Student: The target is a DUF427 domain-containing protein from Aminobacter, or possibly one domain of it. The binder is a nanobody, and both chains are numbered sequentially.

Target: MYEPQRDPTTITPFIGTVTVSFSDAIIGSSKNAKLLSIPGKDPVYFLPFEDVYFDFLTRATVADHEHLGIATYWSVNAVGEAADNFMWSYEAPEQSDAILERHAAFNPRKARIEATPADDQLRAHDIAE

Starting nanobody: QVQLQESGGGLVQAGGSLRLSCAASGQTFNINSMGWFRQAPGKEREFVALINLRKGKTYYADSVQGRFTISRDNAETTVYLQMNSLKPEDTAVYYCAALVDDPDYPGLSDIYWGQGTQVTVSS

Predicted complex (target, then binder):
Amino acid sequence: MYEPQRDPTTITPFIGTVTVSFSDAIIGSSKNAKLLSIPGKDPVYFLPFEDVYFDFLTRATVADHEHLGIATYWSVNAVGEAADNFMWSYEAPEQSDAILERHAAFNPRKARIEATPADDQLRAHDIAE
Amino acid sequence: QVQLQESGGGLVQAGGSLRLSCAASGQTFNINSMGWFRQAPGKEREFVALINLRKGKTYYADSVQGRFTISRDNAETTVYLQMNSLKPEDTAVYYCAALVDDPDYPGLSDIYWGQGTQVTVSS
């Protein structure tokens, strides 16, 4: 039996550290992030919930109903600064995105996201000469 | 690039009803969801209701469940909020919101806001 063609979207582990900050606060830091890639789109880093500091975050959407198709959206408040539409998450995804269950992504227009690849530094050093 | 125009706000006695409307214009085919938020003086903006325009699924805040109904016009990108059994606690500025697929970042929605419409519920 022949399977249908798959969407070119890829989800891969990011090897390195991803740090997310807002104003002067670290909102999350992970060595277990995942990278969502679609051709022609900018990549999106997803951090597992255990690496996100939810004390800074307030839930602001209906995803509380558990049924899939709508992401949960979060606002941030840290050190007297606030932003809406800061983070989104999938708590109980429809089946195609189960790997992103209990992962969160951050709005790059409001968050500072720094991804430091571990292998690039090691590979550059190993390849030299 | 979405513009939102709310209408239907006003003054109503407790126990009464109002119907809010929000019409979207501009690049509306990328809107994945539309809904309503509200903000009372001195409080943070809070979620009220949302409808997914692709699946038709509706979502409500606990405080309005069973009293408010969100619906859409199938022919146009217009959503309605039917508000029944209104209470003084429902007094707020009601904002229409549209969640639009971000062109650059998969999974991110950009949120567009209307200017708001005042709802005042007197006892």

Where is the site?

Tutor: It spans several strands and loops. The nanobody's CDR3 lies against the target's K41, D42, V44, Y73, W88 and R109, while CDR2 and nearby framework meet the target's V62, H65 and I70. Structures and outcomes here all come from prediction, not measurement.

Student: What does D104→N/S109→I do in CDR3?

Tutor: The modelled interaction gets much stronger, and this candidate becomes the template. N104 keeps the backbone hydrogen bond to the target's D42, shedding both a repulsion with that residue and a salt bridge to the target's R109. I109 gives up serine's hydrogen bonds to the target's Y73 but still rests against the ring. Less repulsion and more nonpolar surface could both help, though the pose also shifts.

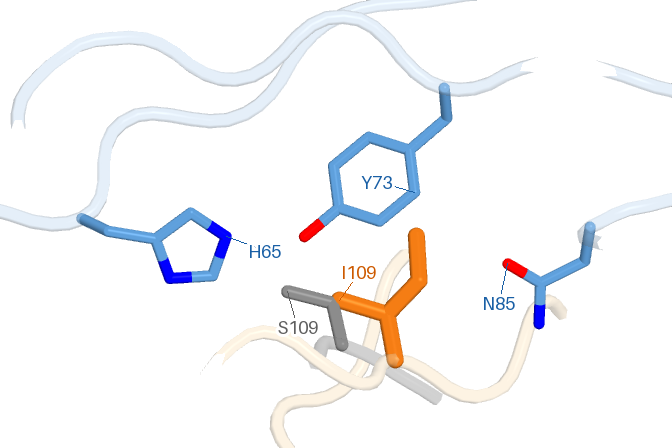
S109→I beside the target's H65, Y73 and N85, with the old side chain gray, the new one orange and target residues blue. Here and below, any dashes link polar atoms that lie close in one sampled model; a bond that most other predictions lack is treated as absent in the text.

Student: And D102→S/N104→L, in the same loop?

Tutor: It weakens the modelled interaction. Serine cannot keep aspartate's salt bridge to the target's R109. L104 makes no lasting contact, and the binder's Y105 also leaves the target's D42. This charged patch probably prefers polar partners.

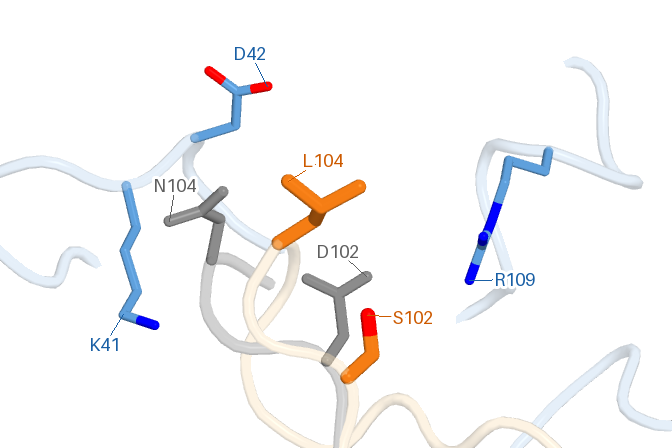
D102→S/N104→L near the target's K41, D42 and R109.

Student: What about L108→I/I111→L, exchanging isomers in CDR3?

Tutor: The modelled interaction is much weaker. I108 meets the same target residues as leucine, W88, N107 and P108, while L111 only grazes the target's N85. Further along, the binder's N104 loses its backbone bond and Y105 leaves the target's W88. Altered branching may disturb the whole loop.

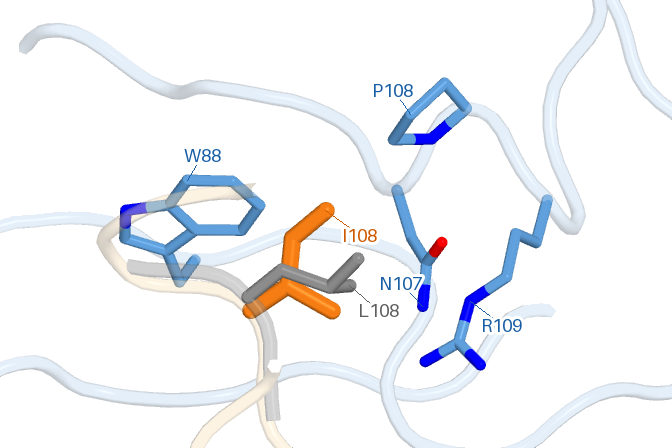
L108→I with the target's W88, N107, P108 and R109.

Student: How does I111→T fare alone?

Tutor: It strengthens the modelled interaction and becomes the template. Isoleucine merely leans on the target's N85, whereas threonine hydrogen-bonds to it. A similarly branched side chain with a hydroxyl seems a better match for that amide, even though the binder's I109 trades its backbone bond to it for packing.

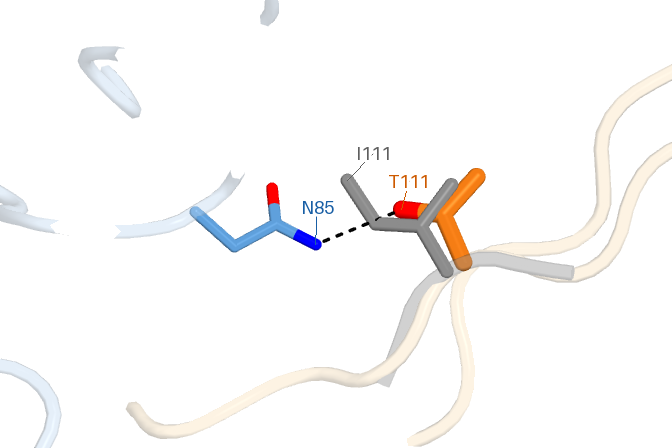
I111→T next to the target's N85.

Student: What comes of N32→Y/N104→D, in CDR1 and CDR3?

Tutor: A weaker modelled interaction. Y32 lies along the target's A63, D64 and H65 but loses asparagine's hydrogen bond to the D64 backbone. D104 keeps its backbone bond to the target's D42, yet puts a negative charge beside it again. Either swap could be responsible.

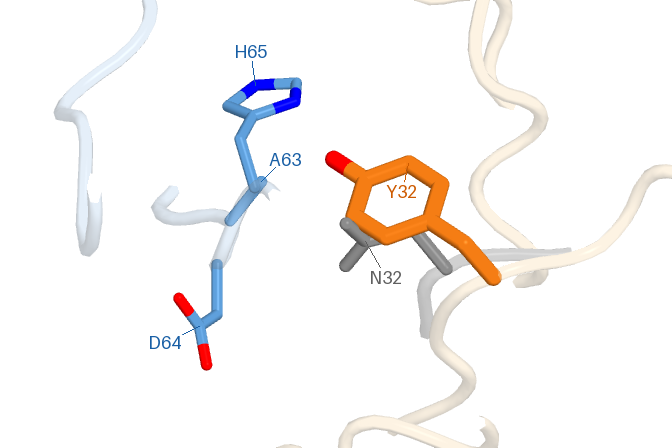
N32→Y with the target's A63, D64 and H65.

Student: And N52→K/D101→T, in CDR2 and CDR3?

Tutor: The modelled interaction weakens. N52 hardly reaches the target's D64, while K52 bonds to its backbone and forms a salt bridge with the target's E66. However, the binder's K55 loses its own bridge to that aspartate, so the lysines may compete. Position 101 only brushes the target's H65 either way.

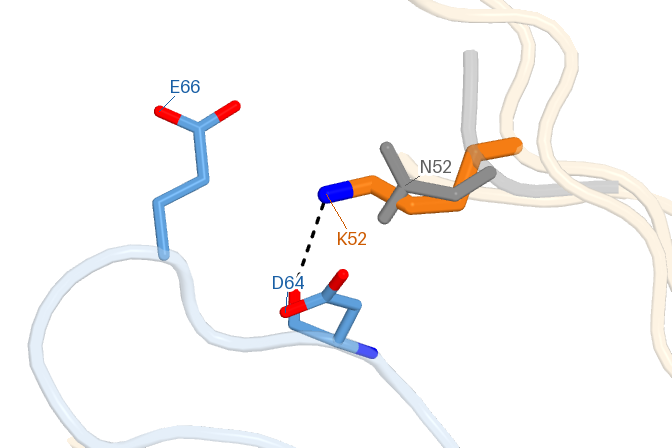
N52→K near the target's D64 and E66.

Student: What happens with G107→I/L108→W in CDR3?

Tutor: The modelled interaction becomes far weaker, and the nanobody cannot be placed reliably. In the template, G107 bonds through its backbone to the target's Y73, and L108 nestles against the target's W88 and N107 through R109. Both replacements are larger, so crowding is plausible, but there are no trustworthy new contacts to check.

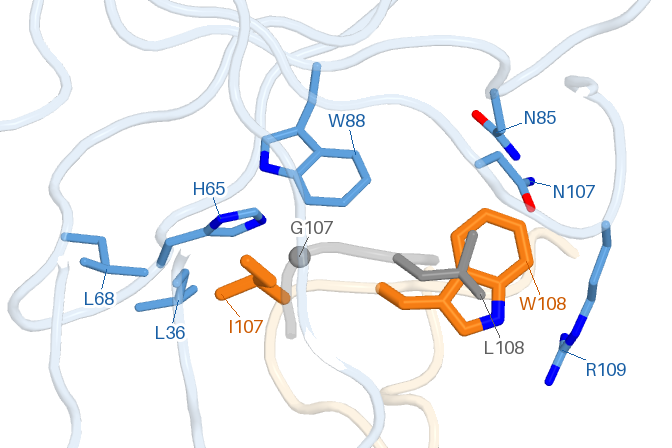
G107→I/L108→W amid target residues including H65, W88 and N107.

Student: How about P106→V/G107→Y?

Tutor: That leaves the modelled interaction much weaker. Y107 retains the backbone bond and adds contacts with the target's L36, H65, L68 and W88. But V106 loses proline's contact with the target's V44, and the binder's Y105 slips off the target's V44 and W88. Proline's rigidity and glycine's freedom may shape the turn that seats Y105.

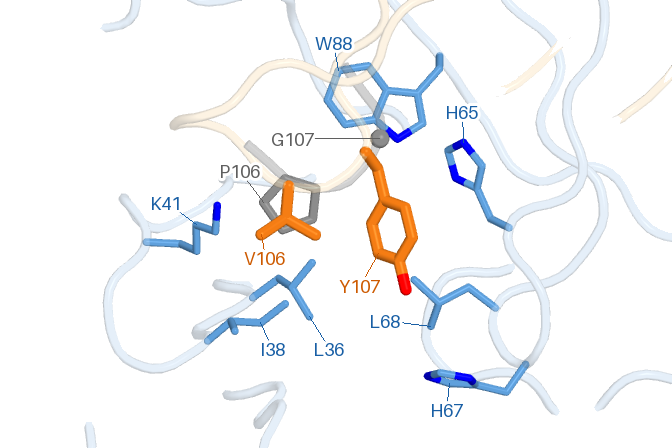
P106→V/G107→Y with target residues including L36, I38, K41 and W88.

Student: In CDR2, what does N52→I/Y59→F give?

Tutor: The modelled interaction is about the same, so the template stays. I52 settles against the target's A63 and D64, which asparagine scarcely touches. F59 stays on the target's V62 but loses I70 and, lacking a hydroxyl, the hydrogen bond to D64. Gain and loss may cancel.

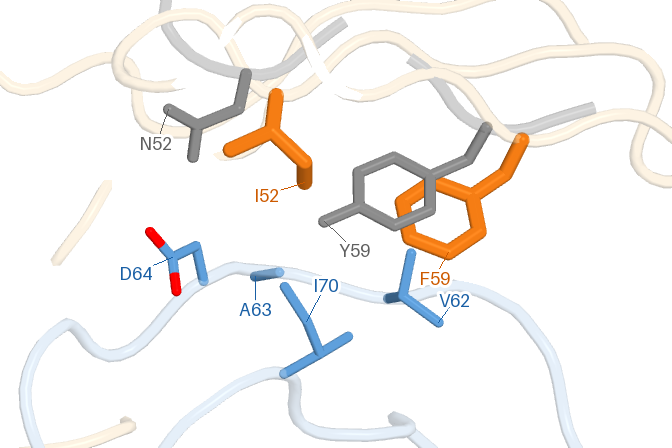
N52→I/Y59→F beside the target's V62, A63, D64 and I70.

Student: And K55→R, also in CDR2?

Tutor: There is little change in the modelled interaction, and the template keeps lysine. Both side chains form a salt bridge with the target's D64 and touch its E66, so either positive charge appears to serve.

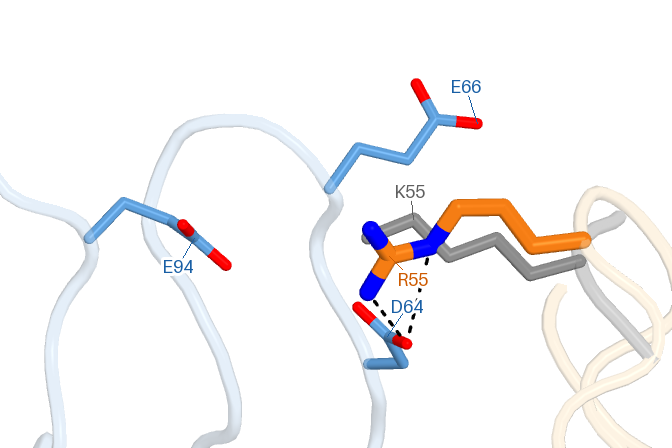
K55→R with the target's D64, E66 and E94.

Student: What about L99→R, at the base of CDR3?

Tutor: The modelled interaction gets weaker. Leucine sits loosely near the target's T61 through A63, and arginine adds hydrogen bonds to T61 and the V62 backbone. Meanwhile the binder's Y59, L108 and I109 each lose a packing contact. The long, charged side chain may unsettle its neighbours without finding an acidic partner.

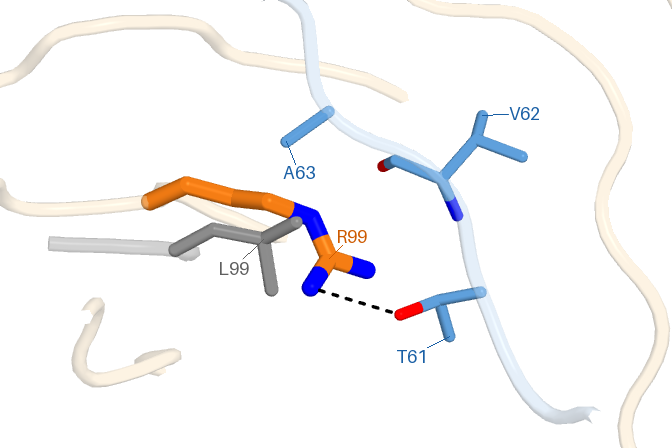
L99→R against the target's T61, V62 and A63.

Student: How does K57→R/I109→S turn out, across CDR2 and CDR3?

Tutor: Much weaker, as modelled interactions go. R57 gains a salt bridge to the target's D64, which lysine barely reaches. S109 bonds through its backbone to the target's N85 but no longer covers Y73, and the binder's N32 and T111 lose hydrogen bonds. Losing the nonpolar contact is a likely cause, though the swaps come together.

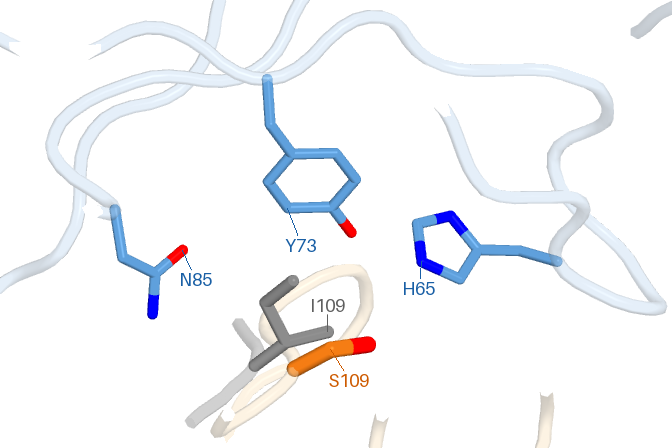
I109→S with the target's H65, Y73 and N85.

Student: And G107→K by itself?

Tutor: The modelled interaction weakens sharply, with no dependable pose. Glycine brings its backbone close enough to bond with the target's Y73. Since isoleucine and tyrosine also appear in much weaker candidates, I infer that this turn needs glycine's small size or flexibility.

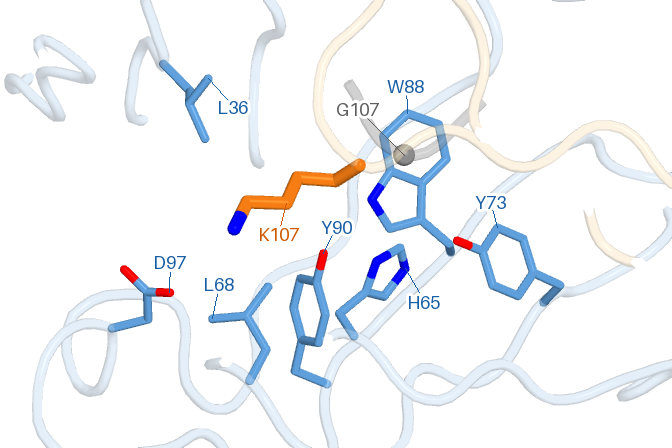
G107→K among target residues including H65, Y73 and W88.

Student: What does S33→N/L99→I do, in CDR1 and CDR3?

Tutor: The modelled interaction grows stronger, making this the template. S33 has no stable contact, but N33 bonds to the backbone of the target's D64, taking over from the binder's N32. I99 fits against the target's A63 more closely than leucine, and the binder's F47, L50 and N52 gain contacts on the same strand. The swaps may both improve the fit there.

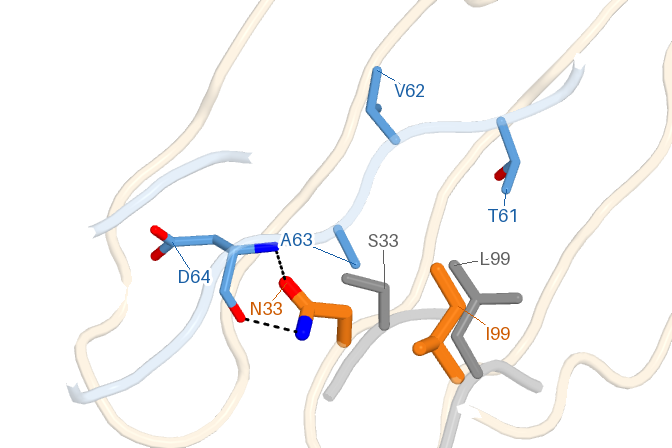
S33→N/L99→I along the target's T61, V62, A63 and D64.

Student: What about I109→L?

Tutor: A weaker modelled interaction results. Both isomers touch the target's Y73 and N85, so the contacts don't explain it. Isoleucine's branching near the backbone may simply fit better.

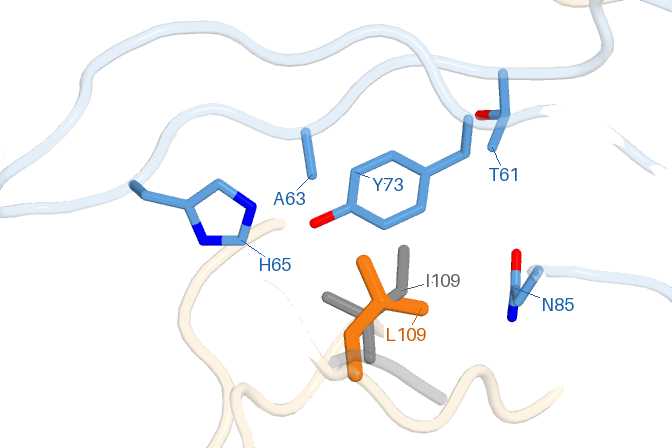
I109→L near target residues including H65, Y73 and N85.

Student: And L50→F/L108→Q, in CDR2 and CDR3?

Tutor: The modelled interaction gets far weaker. Position 50 moves from the target's A63 and D64 to V62 and A63. Q108 keeps the target's W88 and N107 but loses P108 and R109, while the binder's Y105 leaves the target's V44 and W88. A polar amide may suit this spot poorly, or the bulkier F50 may displace the nanobody.

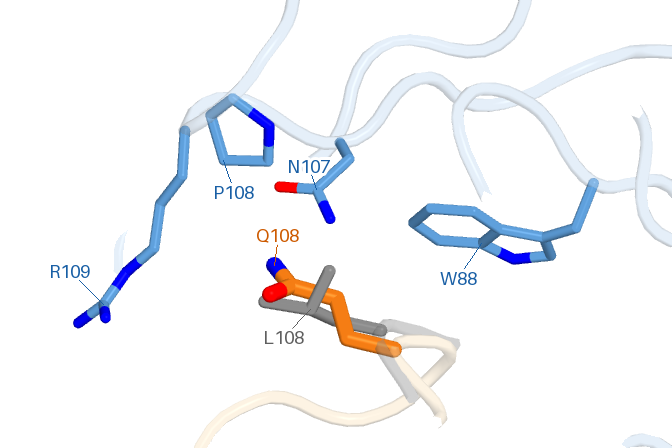
L108→Q with the target's W88, N107, P108 and R109.

Student: Which design is best overall?

Tutor: The template carrying S33→N/L99→I/D104→N/S109→I/I111→T. Its modelled interaction is much stronger than the starting one, and its interface is confidently predicted.

Final nanobody: QVQLQESGGGLVQAGGSLRLSCAASGQTFNINNMGWFRQAPGKEREFVALINLRKGKTYYADSVQGRFTISRDNAETTVYLQMNSLKPEDTAVYYCAAIVDDPNYPGLIDTYWGQGTQVTVSS

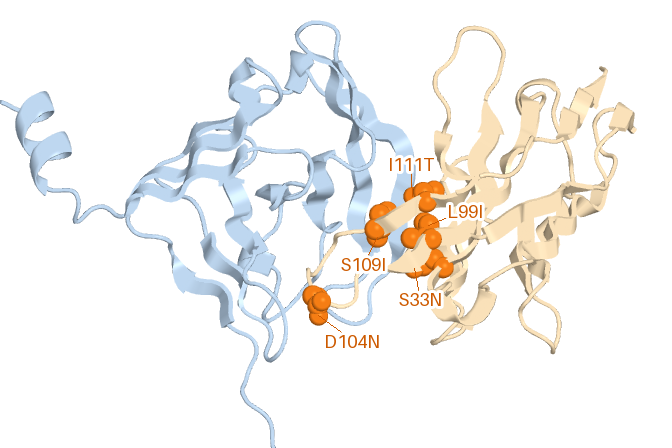
The final complex, with the target pale blue, the binder pale orange and side chains that differ from the start as orange spheres.

Student: So what does this target want from a binder?

Tutor: The predictions favor a precisely shaped CDR3. The binder's Y105, P106 and L108 cover the target's I38, V44, W88 and P108, with glycine at binder position 107. They also favor isoleucine at 109 against the target's Y73, threonine at 111 bonding to its N85, and a neutral, polar residue at 104 beside its D42.

Along the target's T61 to D64 strand, they favor compact nonpolar binder residues, L50 and I99. Around the target's D64, the binder supplies hydrogen bonds from N33, N52 and Y59 and a positive charge at 55.

They argue against a side chain at binder position 107, arginine at 99 and leucine at 109. Less certainly, because those swaps come in pairs, they discourage replacing P106 or L108. Extra contacts are worth little in these models when they pull Y105 and its neighbours off the target.